Mutations in a minibinder against a Litoreibacter DUF3859 domain-containing protein

Target sequence: MRELLKATIIGLLSFTTAAQAQHMDSVAPDALYDSTLVSKLEYGLVCPSGNSTKMPAPGTHLGFITQRDQSQRIEHTTQIVPLSEGIGFGVDVHLPDGLELRDAEITVTHPPYPGTDVTTESWTSSLLPQASNLNFFLFEFPFEMVAGEWGIQASHDGRLVYSVSFNVVDPSRIPHLSRYCDGALMS

Starting binder: MVKLTEEQYRELFKEVKRRLGDSLKQKDIFKVVQEWLKDKGLLEGATHAERVRIMVEILNMLQKDKKKR

Modelled complex:
């Protein structure tokens, strides 16, 4: 009955904290979150709208991120994203009542941009209680349009809040999603 | 499915401490974890979730070690 996990815990008494770290639950195989920090996790496509303002973000390839004047939401739950200009994808998180994670670090991981070794973007986002906390990536520029494994994760004070992986694919392979932000407006 | 032994976790923890000290920057730790997995021939067989769970375990060990000092 002594399983490998119990032996690991016993052999490393410092792993008592590690047993508490098993708060990394999943809502899908590659969509992980810490249930002590997250009460609800949503992920998928975002169809951005509204006016945008550039905010300094030295952790990004462009040196800025875009902040929009209207609320955005997850429009379609999926980890498969069409490589289409104007489509966004991201993670929306709700925190337990009374929890505030100021200046969380949002990191987007991606395949290298063409002709570069750039594989990550990061920015700061405060995650607030009793609110939607959406962070997403938008395919805006040709250099960003790279198929493959992308990921979005949030961390705060040395703890991982969530990590969600996305498979970005040629739109012809998923025609029902390839024009989702256009199709949603037309249907 | 990639599962590390207790000995492998201790080896990885020592390597992370050697390269990064007491840093809790997850981007840097994740990079070291992935490089270590690659050197051991384990990276290609590891899912994203498996790589992340290994990193979280190392983060827990780092935080525990930091509190003891």
């Amino acid at each position: 009955m002594r399983e490998l996990l119990k032996a690991t815990i016993i052999g490393l008494l410092s792993f008592t904290t590690a047993a508490q770290a098993q708060h990394m639950d999943s809502v899908a195989p590659d969509a992980l979150y810490d249930s002590t920090l997250v009460s609800k996790l949503e992920y998928g496509l975002v169809c951005p709208s509204g006016n945008s303002t550039k905010m300094p973000a030295p952790g990004t390839h462009l040196g800025f991120i875009t902040q929009r004047d209207q609320s955005q939401r997850i429009e379609h739950t999926t980890q498969i994203v069409p490589l289409s200009e104007g489509i966004g994808f991201g993670v929306d998180v709700h925190l337990p009542d009374g929890l505030e994670l100021r200046d969380a670090e949002i990191t987007v991981t991606h395949p290298p941009y063409p002709g570069t070794d750039v594989t990550t973007e990061s920015w700061t986002s405060s995650l607030l209680p009793q609110a939607s906390n959406l962070n997403f990536f938008l395919f805006e520029f040709p250099f960003e349009m790279v198929a493959g494994e992308w990921g979005i994760q949030a961390s705060h004070d040395g703890r991982l809040v969530y990590s969600v992986s996305f498979n970005v694919v040629d739109p012809s392979r998923i025609p029902h999603l390839s024009r989702y932000c256009d199709g949603a407006l037309m249907s | 499915m990639v599962k590390l032994t207790e000995e492998q976790y201790r080896e990885l923890f020592k390597e992370v401490k050697r390269r990064l000290g007491d840093s809790l920057k997850q981007k840097d730790i994740f990079k070291v974890v992935q490089e270590w997995l690659k050197d051991k021939g384990l990276l290609e067989g590891a899912t994203h979730a498996e790589r992340v769970r290994i990193m979280v375990e190392i983060l827990n060990m780092l935080q525990k070690d930091k509190k003891k000092r």

All structures and binding changes here come from a computational model, and none is measured.

Trial 1. With H48W on the binder, predicted affinity falls far below the baseline. H48, in helix 3, lies against target D30 and S165 and hydrogen-bonds to E149 and S163. The tryptophan variant has no reliable modelled pose, so the cause is unclear. The starting design remains the baseline.

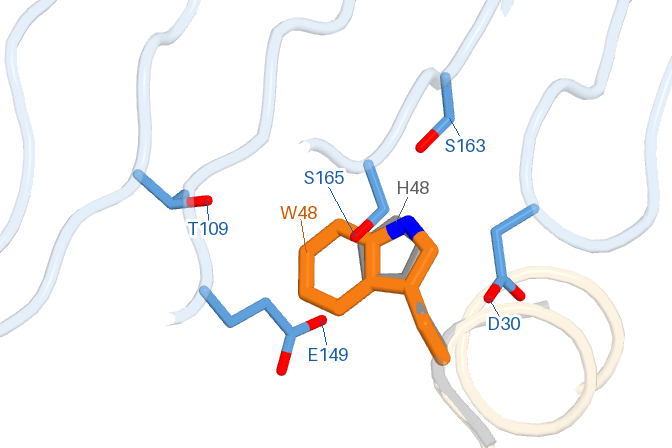
H48W laid onto the baseline pose near target D30, E149, S163 and S165, with the old side chain gray, the new one orange and target residues blue. Each close-up shows one of several predicted models, with close polar atoms joined by dashes; some don't hold up in repeat predictions, and the text doesn't count them.

Trial 2. In this model, K64M appears to leave the binder much worse at binding. K64, in helix 3, only grazes target T16, and the variant cannot be placed with confidence. So faint a contact does not explain the loss. The lysine stays.

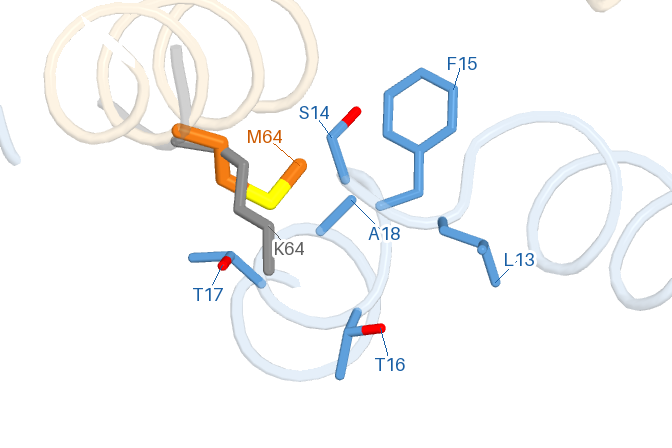
K64M laid onto the baseline pose near target F15, T16 and T17.

Trial 3. After R53F and L59F, the binder is expected to bind about as well as the baseline. In helix 3, R53 hydrogen-bonds to the backbone of target M24 and rests on L32, whereas F53 simply leans on M24. L59 hardly reaches target G158, while F59 lies against Q22 and R159. The pose shifts: binder Q26 gains hydrogen bonds to Q22 and G158 but leaves S155, L24 leaves G158, and H48 loses its bond to E149. Gains and losses may cancel, and neither mutation is kept.

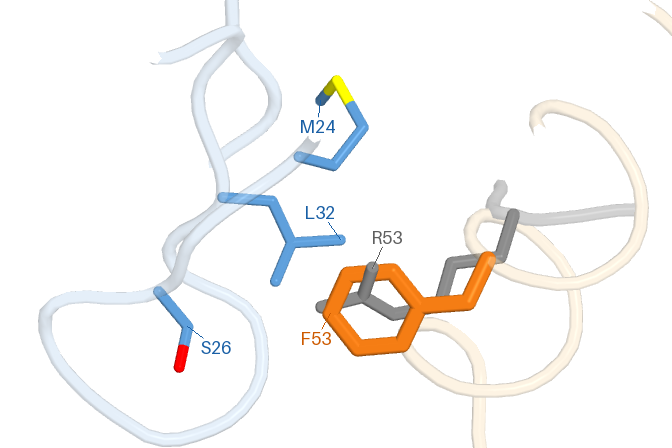
R53F near target M24, S26 and L32.

Trial 4. Modelling suggests that the binder loses affinity upon Q26T and R51E. Q26, in helix 2, rests on target S155 and L160, and R51, in helix 3, forms a salt bridge with E149. The variant has no dependable pose. Glutamate facing E149 could be repelled, but its effect cannot be separated from that of the shorter threonine. Both are dropped.

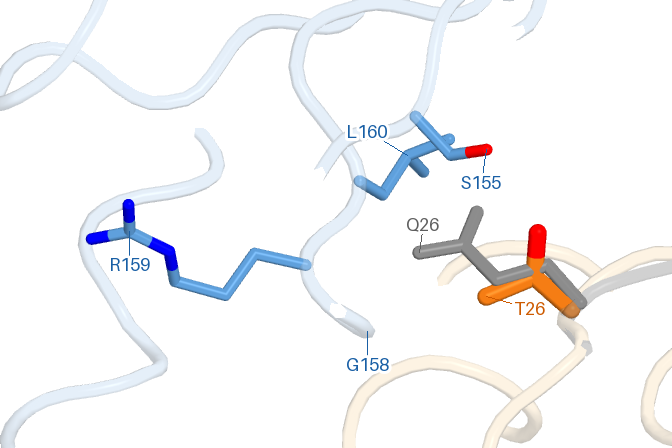
Q26T laid onto the baseline pose near target S155, G158 and L160.

Trial 5. With E57R, predicted affinity drops sharply from the baseline. E57, in helix 3, has no lasting contact with the target, and the model finds no convincing pose for the variant. Reversing the charge might disturb the binder itself, though the contacts offer no explanation. E57 stays.

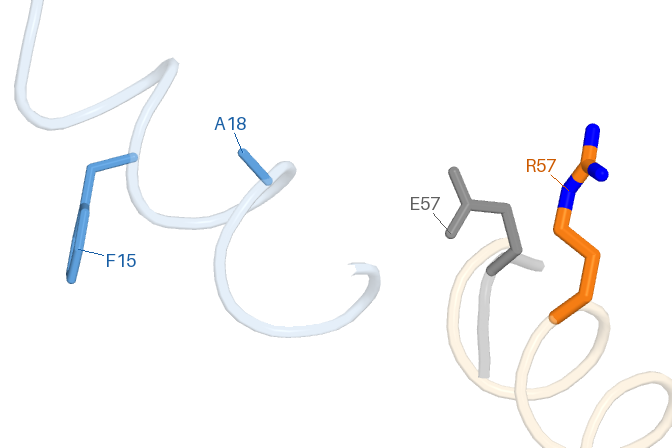
E57R near target F15 and A18.

Trial 6. R10V and E57K together appear to make the modelled binder much worse at binding. Neither R10 in helix 1 nor E57 in helix 3 touches the target consistently, and the variant's placement is uncertain. A positive charge at 57 is shared with trial 5, but R10V may also contribute. The baseline is unchanged.

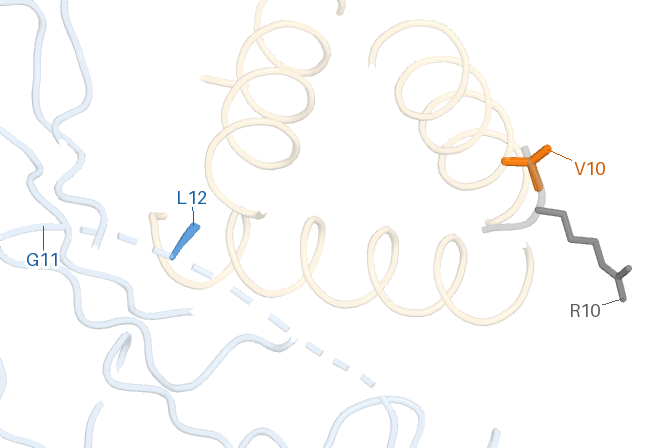
R10V near target G11 and L12.

Trial 7. After Q63N, the binder is expected to gain affinity over the baseline. Q63, in helix 3, hydrogen-bonds to the backbone of target G158, in a loop. Asparagine keeps the amide on a side chain one carbon shorter, and here it only brushes G158. The contacts do not account for the gain, although a shorter amide may sit more easily beside the loop. Q63N enters the baseline.

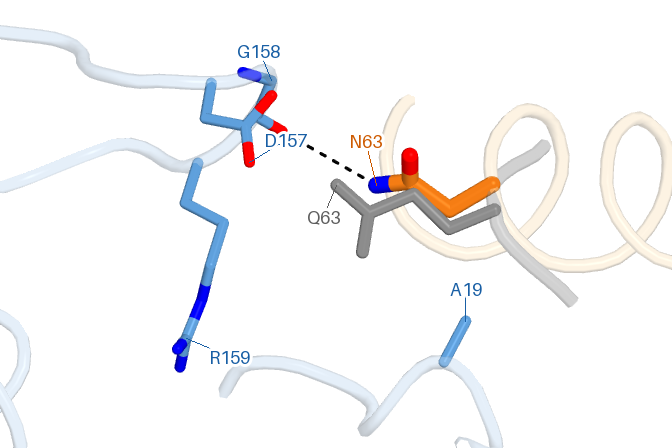
Q63N near target D157, G158 and R159.

Trial 8. Modelling suggests a large gain in affinity upon L59M. L59, in helix 3, scarcely meets target G158, whereas M59 settles against R159. Methionine is unbranched and flexible, which probably lets it reach a surface that leucine misses. F59 also reaches R159 in trial 3, but R53F and the shifted pose obscure its effect. L59M is carried forward.

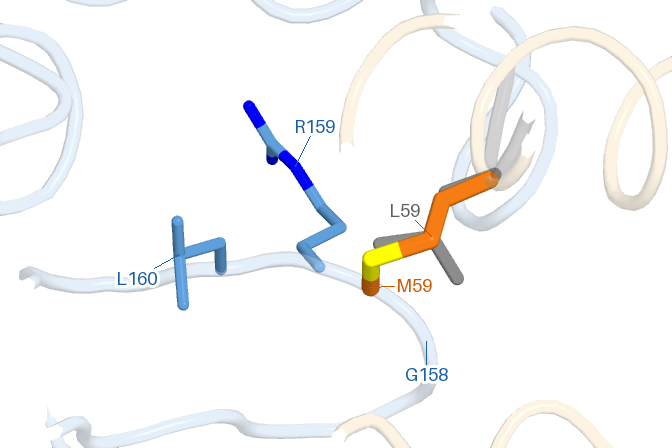
L59M near target G158, R159 and L160.

Trial 9. With Q26I and N60K, predicted affinity is far below the baseline. Binder Q26 now lies across target Q153, S155 and L160. I26 keeps the first two, adds T107 and a backbone hydrogen bond to E105, and leaves L160. N60, in helix 3, touches target A21 and hydrogen-bonds to the Q22 backbone, while K60 only skims L32 and L160. As the pose moves, binder K27 loses its bonds to E105 and S122, and R53 its bond to M24. These lost polar contacts may explain the drop, but neither mutation can be singled out. Both are discarded.

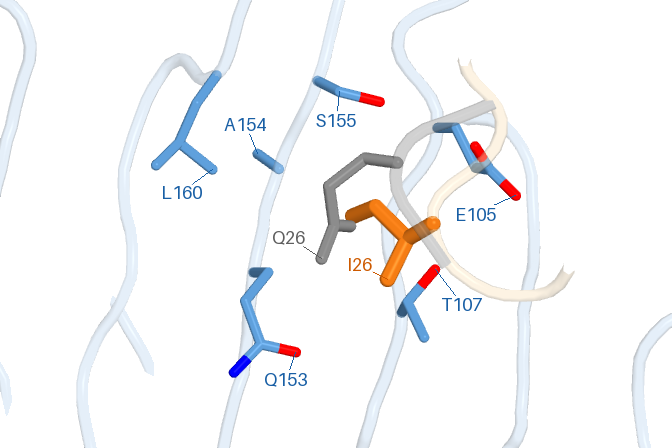
Q26I near target E105, T107, Q153, S155 and L160.

Trial 10. In this model, N63L appears to weaken binding greatly. In the current baseline, N63 does hydrogen-bond to the target G158 backbone. Leucine is similar in size but cannot make that bond, and it rests on S155, G158 and L160 in a different pose. The amide may therefore help hold the binder in register. N63 is retained.

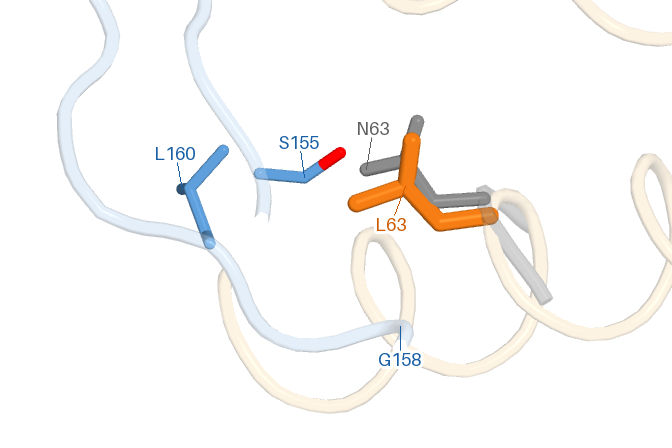
N63L near target S155, G158 and L160, with the old binder laid onto the new pose.

Trial 11. After R51L, the binder is expected to lose much of its affinity. Leucine cannot replace the salt bridge from R51 to target E149, and no trustworthy pose emerges. This mutation stands alone, so it supports the inference, consistent with trial 4, that the charge pair matters. R51 stays.

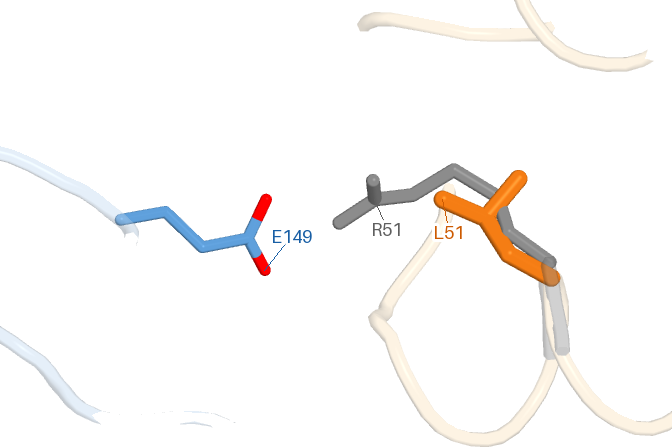
R51L laid onto the baseline pose near target E149.

Trial 12. Modelling suggests that the binder gains affinity upon K27S and H48W. K27, in helix 2, forms a salt bridge with target E105, hydrogen-bonds to S122 and touches T107; S27 keeps only T107. W48 preserves the histidine's contacts with target D30 and S165 and its hydrogen bond to S163, and the larger ring also covers E149, G151 and Q153. Binder Q26 gains a hydrogen bond to Q153, and F30 comes to rest on that residue too.

Broader coverage of the target's strands plausibly outweighs the lysine's lost bonds. Yet H48W alone is strongly disfavored in trial 1, so its value seems to depend on K27S, the earlier changes at 59 and 63, or both. The two mutations join the baseline together.

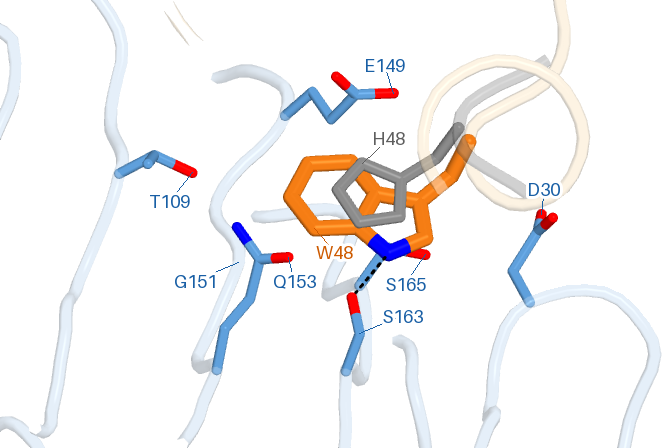
H48W near target D30, E149, G151, Q153, S163 and S165.

Trial 13. With Q26E, predicted affinity falls steeply from the baseline. Q26 hydrogen-bonds to target Q153 and lies against Q153, S155 and L160. E26 touches and hydrogen-bonds to S155 alone, and binder F30 loses Q153 as well. Glutamate has nearly the same shape, so its negative charge or lack of a hydrogen-bond donor is the likely problem. Q26 stays.

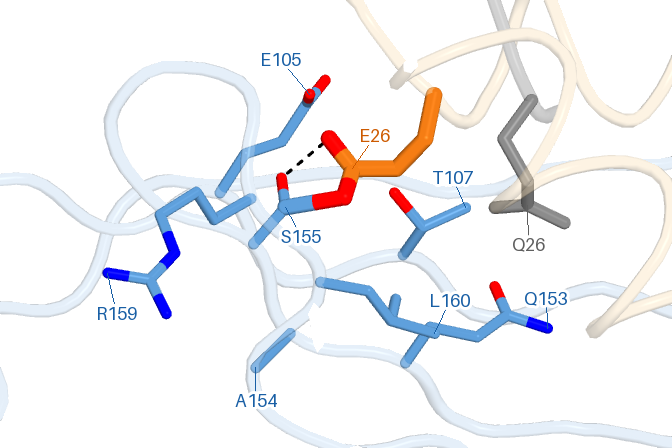
Q26E near target E105, Q153, S155 and L160.

Trial 14. In this model, L24F appears to leave the binder no better or worse at binding. L24, in the loop before helix 2, rests on target G158. F24 makes no persistent contact, while binder W48 picks up V164. The leucine's contact may be minor, or its loss may be offset. The baseline keeps L24.

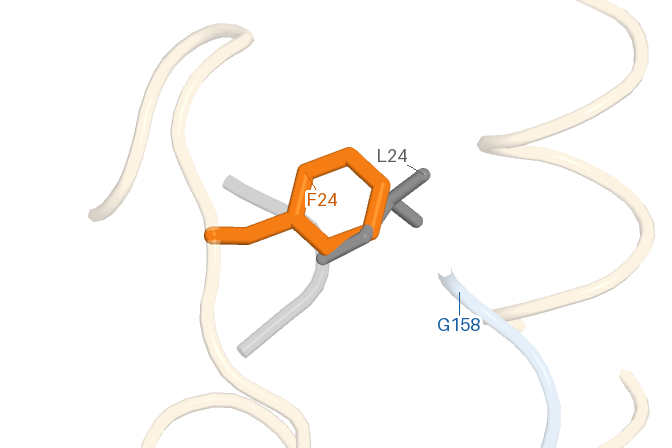
L24F near target G158.

Trial 15. After M55G, the binder is expected to show a large loss in affinity. M55, in helix 3, lies on target L160, and glycine has no side chain to do so. The pose shifts, separating binder Q26 from Q153 and V52 from L32. The methionine probably supports the packing around it, and glycine may also loosen the helix. M55 is retained.

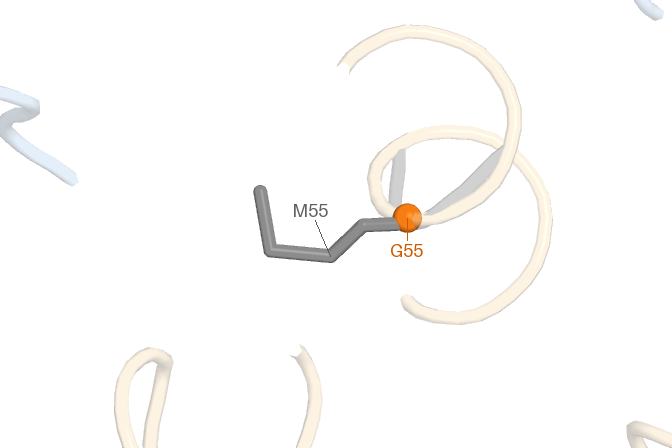
M55G, with the old binder laid onto the new pose and no target residue close enough to draw.

Trial 16. Modelling suggests that the binder loses affinity upon R53V. R53 hydrogen-bonds to the target M24 backbone and rests on L32, while V53 makes no regular contact. Valine is probably too short. F53 still reaches M24 in trial 3, where predicted affinity holds alongside L59F, so reach may matter as much as the hydrogen bond. R53 stays.

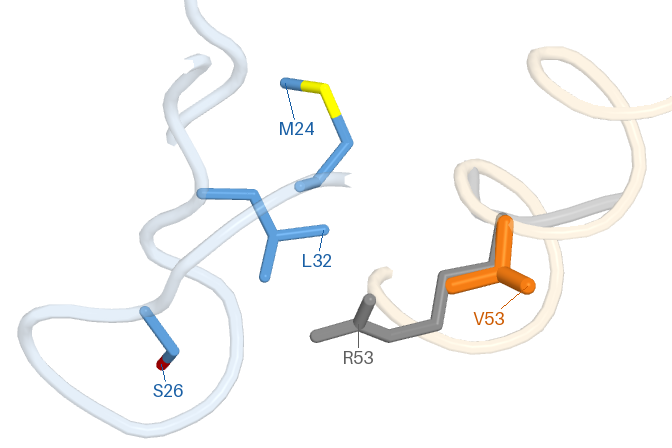
R53V near target M24, S26 and L32.

The best design is the one from trial 12, which carries K27S, H48W, L59M and N63 in place of Q63. It has a confidently modelled interface and far higher predicted affinity than the start.

Final binder: MVKLTEEQYRELFKEVKRRLGDSLKQSDIFKVVQEWLKDKGLLEGATWAERVRIMVEIMNMLNKDKKKR

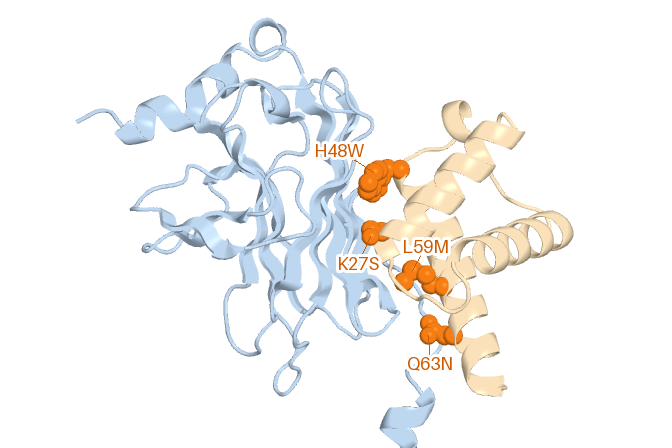
The final complex, with the target pale blue, the binder pale orange and the side chains that differ from the start as orange spheres.

The predictions favor a binder whose helix 3 lays nonpolar side chains along the target's strands: M55 on L160, and a flexible M59 on R159. Binder A49, V52 and V56, never mutated here, extend this surface over target L32, S163, M24 and L160. Tryptophan at 48 covers the patch from D30 to Q153, but is favored only in the design that also has S27, M59 and N63.

Around this core, the model prefers specific polar partners: arginine at 51 for target E149, a long side chain at 53 to reach M24, a neutral glutamine at 26 for Q153, and a short amide at 63 for the G158 backbone. Binder N60 bonds to the Q22 backbone and K25 pairs with E105, though neither is tested alone. Position 24 tolerates leucine or phenylalanine.

The predictions argue against removing the charge at 51, adding a negative one at 26, cutting back the side chains at 53 or 55, and placing leucine at 63. They also disfavor a positive charge at 57 and methionine at 64, so even positions with little target contact are not necessarily free to change.